Nanobody design against a DUF6881 domain protein

The target is a DUF6881 domain-containing protein from Cohnella: MFIKVIWFHQFVEEPVLLYSELDCERYEIRKIEFFRNNKVGFASEEIECADTALGSQPVPKLTEINKNNEFYGIEISKDEFEVIWKDTLDKLK

The starting nanobody, numbered sequentially along its chain: QVQLVESGGGSVQAGGSLRLSCAASGVLSDIYYMGWFRQAPGKQREFVAAISLETGSTYYADSVKGRFTITRDNAKNTMYLQMDSLKPEDTAVYYCNAKNSPFASPKSGYWGQGTQVTVSS

Predicted structure:
């Protein structure tokens, strides 16, 4: 399952846009975090960058996340996620 | 700012029980989750349990499911971890944690000072 979440906040150190791949128990397998100032972090089981790391707890359902108007989350396709993932990895080269 | 103060740690025989408390103060309106992590000597800090302040939904690491119960007293801004059927493997420093997002990194958020739990066989 692949999700995109926009997070509306004023924190300096937290992401504003997140892309996540979740397993069947909703644990993170891969994620990409976009921060203010064009900082990007990403993580998988094999790789971590820019202080981004996989969470050790399940991600709530989108219906729960969207109850708080700070967040706007949608399900996305694997193809959409893979494009962003590959673009992120290529920028580190 | 958010401040977290743990209490209730101590020593217990295997099979016994302990109840940890975490009192929260400060600006709590930005907090999405409160929870517990633990760190045994020579190991990385690991997730134990969390509770959503928005919905009351609870989450547990597989190693503690069925033995630990997380609850919250909204009136006191206090979170509890009831630990039953304790095993020597549960020996660790337990940290209270508060996060402003369900997506927060294991390294981020507000942390307490930790409370030692020791389970002897």
């Amino acid at each position: 399952m692949f999700i995109k979440v926009i997070w509306f906040h004023q924190f300096v150190e937290e992401p504003v846009l997140l892309y996540s791949e979740l397993d069947c128990e909703r644990y993170e397998i891969r994620k990409i975090e976009f921060f203010r100032n064009n900082k990007v972090g990403f993580a998988s089981e094999e790789i971590e960058c820019a202080d981004t790391a996989l969470g050790s707890q399940p991600v709530p359902k989108l219906t729960e996340i969207n109850k708080n108007n700070e967040f706007y989350g949608i399900e996305i396709s694997k193809d959409e996620f893979e494009v962003i993932w590959k673009d992120t990895l290529d920028k580190l080269k | 700012q958010v401040q977290l103060v743990e209490s209730g740690g101590g020593s217990v025989q295997a099979g016994g029980s302990l109840r940890l408390s975490c009192a929260a103060s400060g600006v709590l309106s930005d907090i999405y989750y409160m929870g517990w992590f633990r760190q045994a000597p020579g190991k990385q800090r690991e997730f134990v349990a969390a509770i959503s302040l928005e919905t009351g939904s609870t989450y547990y690491a597989d190693s503690v499911k069925g033995r630990f119960t997380i609850t919250r007293d909204n009136a006191k801004n206090t979170m509890y971890l009831q630990m039953d059927s304790l095993k020597p493997e549960d020996t660790a420093v337990y940290y209270c944690n508060a996060k402003n997002s369900p997506f927060a990194s294991p390294k981020s958020g507000y942390w307490g000072q930790g409370t030692q739990v020791t389970v002897s066989s």

All structures and effects on binding here are a model's predictions, not measurements.

When you put F103M into the binder, predicted affinity rises sharply. In CDR3, phenylalanine rests against target V5, L18, V59, I65 and F71. Methionine gives up the last two, reaches I3 and keeps the backbone hydrogen bond to target K31, while binder S105 gains one to the backbone of target A53. A flexible chain probably fits this hydrophobic pocket better than a rigid ring. This candidate becomes the running best.

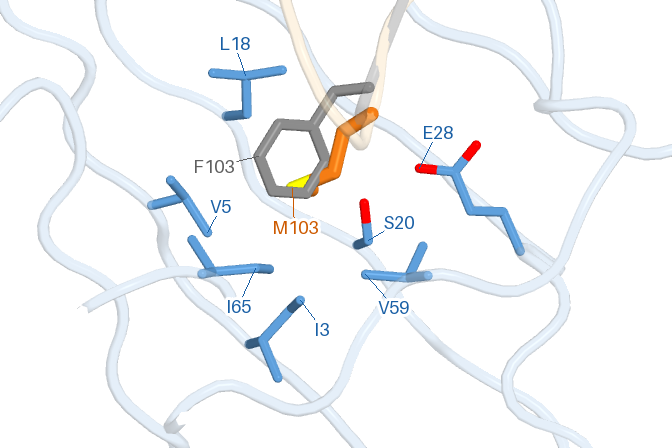
F103M near target I3, V5, L18 and V59, with the old side chain gray, the new one orange and target residues blue. These views use one predicted model apiece and draw its polar contacts as dashes; the text follows the consensus of the predictions, so the two can differ.

Once D30H is in the sequence, predicted affinity is about unchanged. This CDR1 aspartate touches target F11 and sits near the like charge of E70. Histidine keeps F11 and hydrogen bonds to E70. That looks favorable, so the contacts do not explain the flat result. The running best stays.

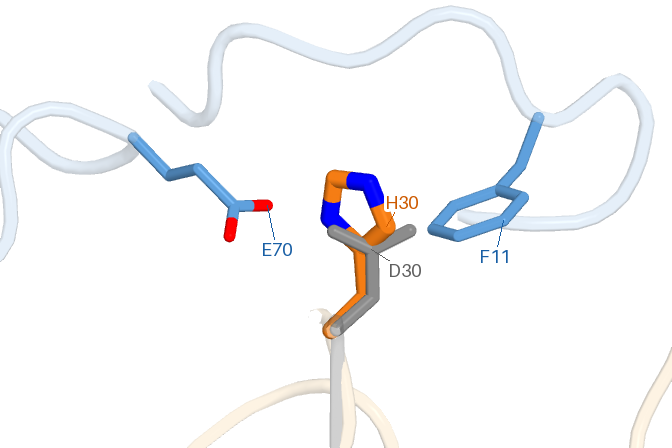
D30H beside target F11 and E70.

In a word, the prediction for Y59R is worse, and by a lot. The CDR2 tyrosine lies against target Q57 and P58, whereas arginine leaves the model without a reliable pose. This uncharged loop may need a flat ring to lean on. The edit is dropped.

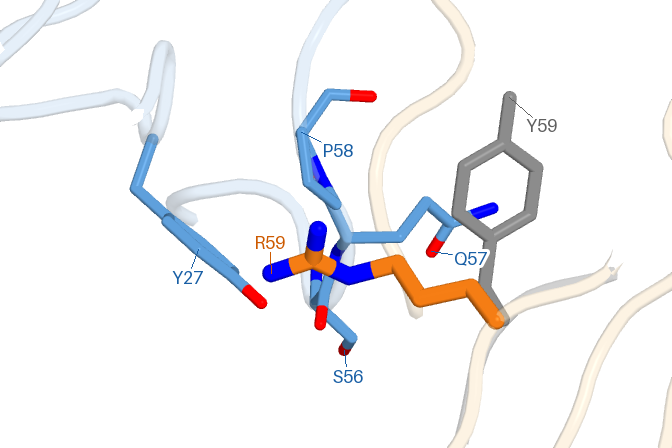
Y59R laid onto the earlier pose, near target Q57 and P58.

If Y32F is applied, modelled binding goes down steeply. The CDR1 ring still meets target F71 and adds P60, but hydrogen bonds shift elsewhere: binder T55 gains one to target E64, while binder E54 and N100 lose theirs to target N68 and E14. The missing hydroxyl may help position the loops. We keep tyrosine.

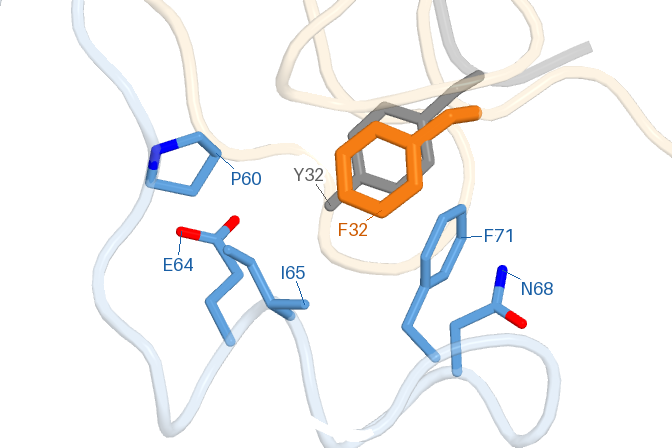
Y32F among target P60, N68 and F71.

Against the running best, variant P102L has far lower predicted affinity. This CDR3 proline nestles against target P60, I65 and F71, and with leucine no dependable pose emerges. Both are hydrophobic, so proline's compact shape and backbone constraint probably matter. Proline stays.

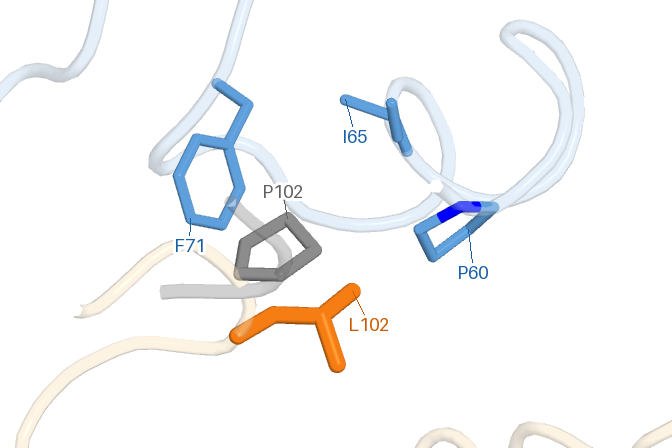
P102L beside target P60, I65 and F71.

Put S52N, K99L, N100L and S105N in together, and predicted affinity rises. In CDR2, N52 only grazes target P60, and in CDR3, position 99 has no steady contact before or after. L100 keeps target W7 and F11, aromatic partners that suit leucine, and trades a hydrogen bond to E14 for packing. Where S105 bonded only to the backbone of target A53, the longer N105 also bonds to E33 and the D51 backbone. Binder A104 gains backbone bonds to target K31 and G55, though binder E54 loses its bond to target N68. No single edit can take the credit, and all four enter the running best.

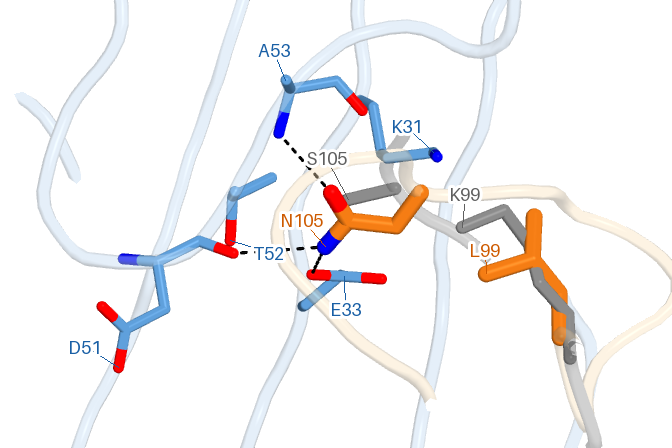
S105N and K99L, with target K31, E33, D51, T52 and A53.

With D30H in this new sequence, expected affinity is higher. Histidine again replaces a likely repulsion from target E70 with a hydrogen bond, and this time binder E54 also regains its bond to target N68. That recovery may explain the different outcome: an edit's value depends on its background. H30 joins the running best.

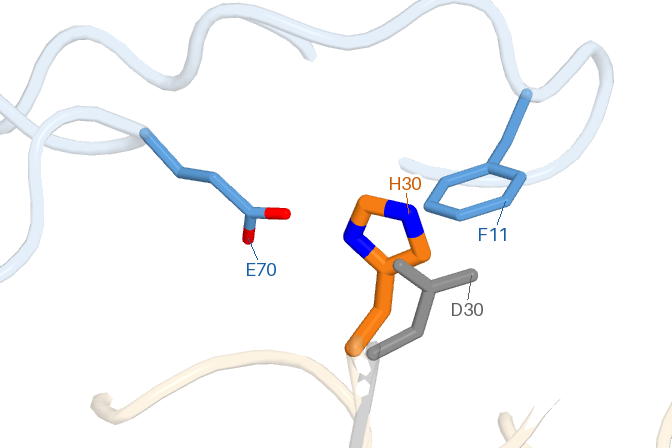
D30H with target F11 and E70.

Summed up, the prediction for Y32H, Y33L, N52D and M103E together is far worse. No trustworthy pose remains. The edits replace the tyrosines touching target F71 and Q57, add a charge near P60, and put glutamate where methionine filled the hydrophobic pocket. Burying a charge is a plausible culprit, but it is not tested alone. None is kept.

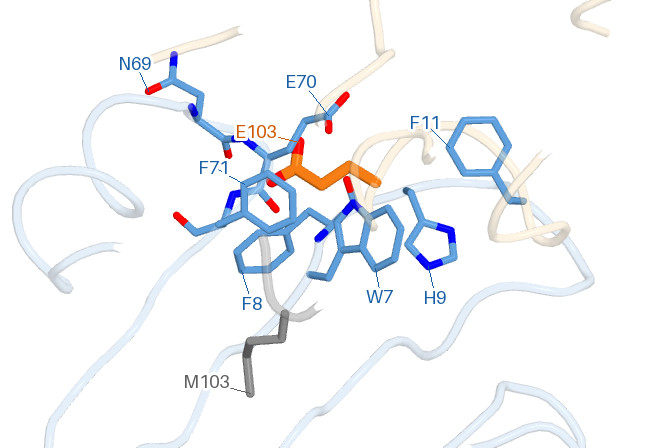
M103E laid onto the earlier pose, with target W7, F11, E70 and F71 drawn.

If S108T is applied, predicted binding stays roughly flat. The CDR3 serine brushes target E14, and threonine brushes E13, E14 and D51. An extra methyl at the rim apparently matters little. The running best is unchanged.

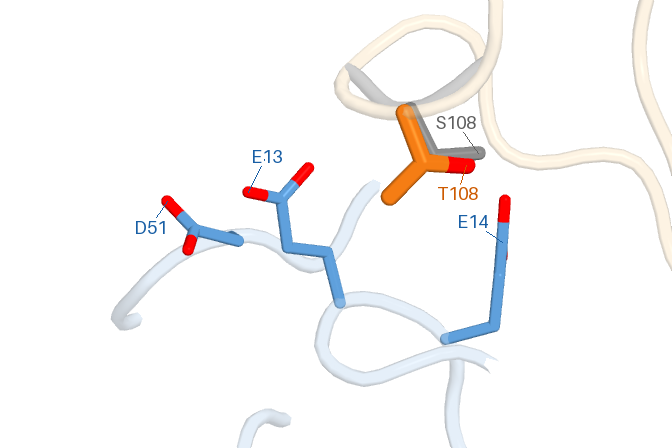
S108T near target E13, E14 and D51.

Variant N105D comes out far below the running best in predicted affinity. Asparagine hydrogen bonds to target E33 and the backbone of D51 and A53, while aspartate yields no convincing pose. It has nearly the same shape but cannot donate side-chain hydrogen bonds, and it probably repels E33. Asparagine stays.

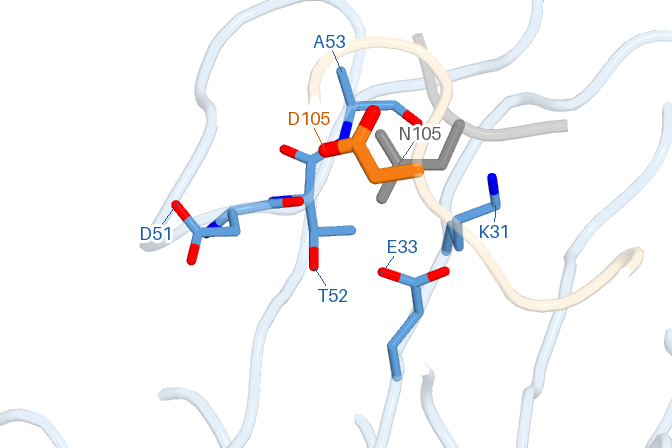
N105D laid onto the earlier pose, near target E33, D51 and A53.

When you put in H30F, S101N, M103F and S108R, predicted affinity falls sharply. F30 keeps target F11 but loses E70, N101 adds F71 to its W7 contact, and F103 swaps S20 for E28 and loses the backbone bond to K31. R108 forms a salt bridge with target E33, yet binder A104 loses both its backbone bonds. The gains apparently cannot offset a disturbed CDR3, though no one edit can be blamed. All are dropped.

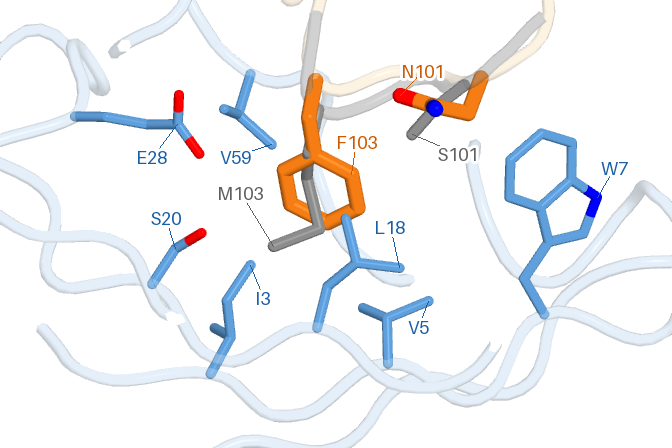
M103F and S101N among target I3, V5, W7, L18 and V59.

Once G109P is in the sequence, expected affinity is much lower. Glycine skims target E14, and proline skims E13 as well. However, binder L100 loses target E14 and binder N105 loses target T52, suggesting that stiffening the end of CDR3 shifts the loop. Glycine stays.

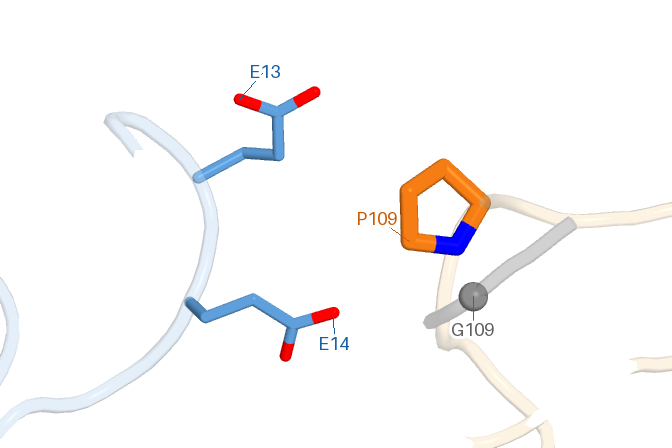
G109P near target E13 and E14.

For S101Y, the one-word prediction is worse. The CDR3 serine touches only target W7, while tyrosine adds P15, L18, F71 and a hydrogen bond to E33. Meanwhile binder M103 loses target I3 and S20, and binder Y33 loses target Q57. The ring seems to gain contacts at the expense of better ones, and it is not kept.

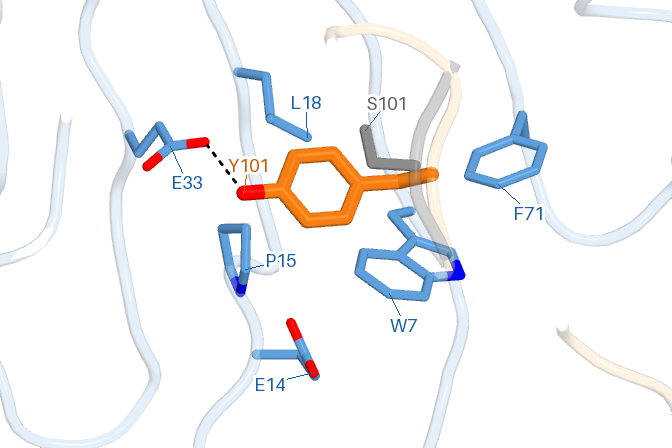
S101Y among target W7, P15, L18, E33 and F71.

Apply Y32F, E54Q, L100M and S101E together, and modelled binding goes far down. The binder adopts a different pose. F32 and Q54 leave target F71 and N68 for a patch around I6, M100 has no steady partner, and E101 pairs with target K4 but lies near the like charge of E80. These contacts more likely signal a lost fit than a useful new site. The running best stands.

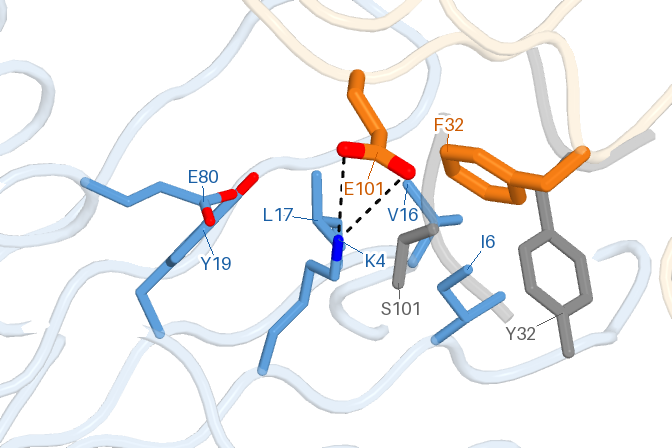
Y32F and S101E near target K4, I6, V16 and L17, with the old binder laid onto the new pose.

Variant S101L has much lower predicted affinity than the running best. Leucine adds target L18 and F71 to W7, but binder M103 loses target S20 and binder K107 loses target T52. As with tyrosine, bulk here seems to displace the neighboring residues. Serine stays.

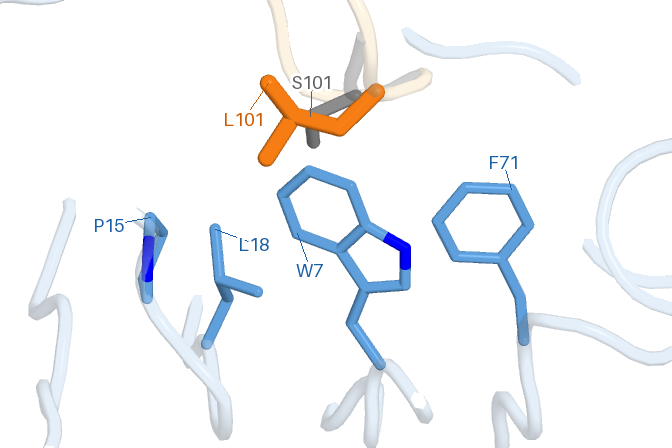
S101L beside target W7, L18 and F71.

With E54R, T55I, Y59N and S108N put in, predicted affinity falls a long way. In CDR2, R54 trades the bond to target N68 for a salt bridge with E70, and I55 adds K67 to its E64 contact. N59 loses target Q57 and hardly reaches P58, while N108, like serine, only brushes E14. Losing the tyrosine ring may be the main cost, as Y59R suggests, but this candidate cannot isolate it. None carries forward.

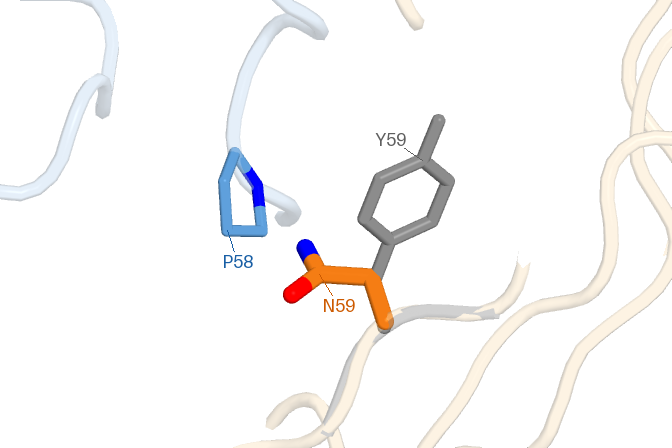
Y59N near target P58, with the old binder laid onto the new pose.

Once N52Y is in place, expected affinity is far lower. Asparagine grazes target P60, whereas tyrosine presses on P60 and E64. Framework contacts along target S56 to P58 rearrange, binder Y59 loses target Q57, and binder H30 loses its bond to target E70. The ring may act as a wedge that tilts the binder. We keep asparagine.

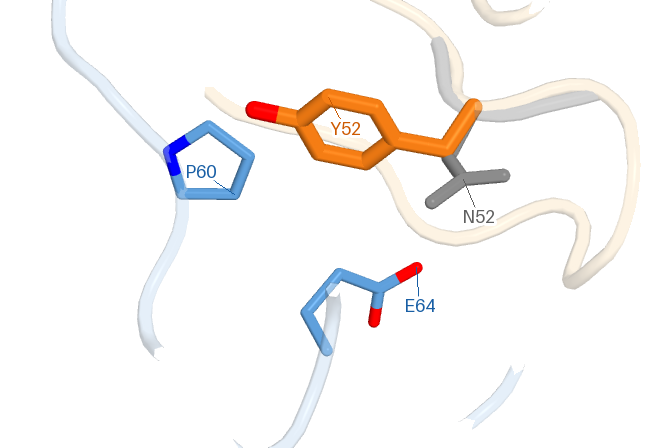
N52Y near target P60 and E64, with the old binder laid onto the new pose.

The prediction for P106G, in brief, is much worse. This CDR3 proline rests on target A53, while glycine makes no steady contact. Binder A104 also loses its backbone bonds to target K31 and G55, so proline probably braces the loop. The edit is dropped.

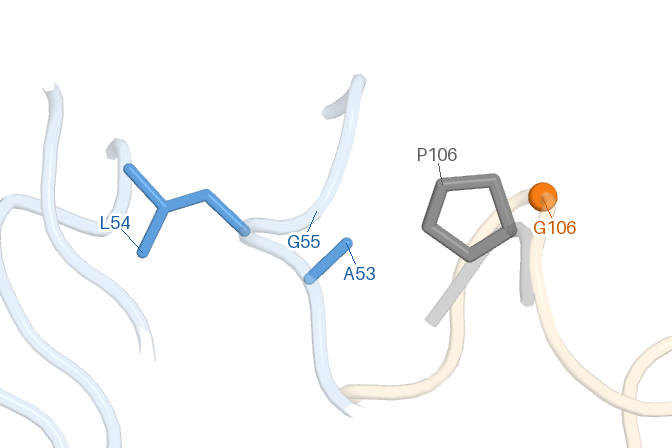
P106G near target A53, L54 and G55.

The best design overall carries D30H, S52N, K99L, N100L, F103M and S105N. It has a confidently modelled interface and far better predicted binding than the start.

Its sequence is: QVQLVESGGGSVQAGGSLRLSCAASGVLSHIYYMGWFRQAPGKQREFVAAINLETGSTYYADSVKGRFTITRDNAKNTMYLQMDSLKPEDTAVYYCNALLSPMANPKSGYWGQGTQVTVSS

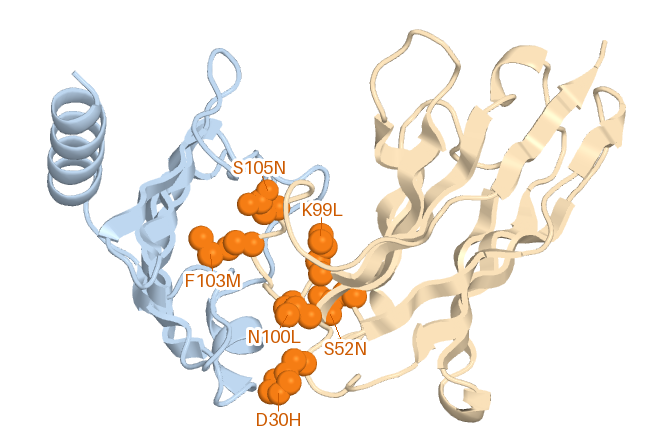
The final complex, with the target pale blue, the binder pale orange and side chains that differ from the start as orange spheres.

The predictions favor a binder whose CDR3 carries much of the interface. They want flexible, hydrophobic methionine at 103 for the pocket of target I3, V5, L18 and V59, and a neutral hydrogen bond donor at 105 for target E33 and the nearby backbone. The loop does best with small serine at 101, prolines at 102 and 106, and glycine at 109. Leucine at 100 suits target W7 and F11, though its benefit is never isolated, and binder K107 pairs with target E48 in the model.

Outside CDR3, the predictions favor histidine at 30 facing target E70, tyrosine at 32 against target F71, and tyrosine at 59 along target Q57 and P58. They argue against bulk at 52 or 101, negative charge at 105 and probably 103, and any edit that adds local contacts while unseating the rest of the binder.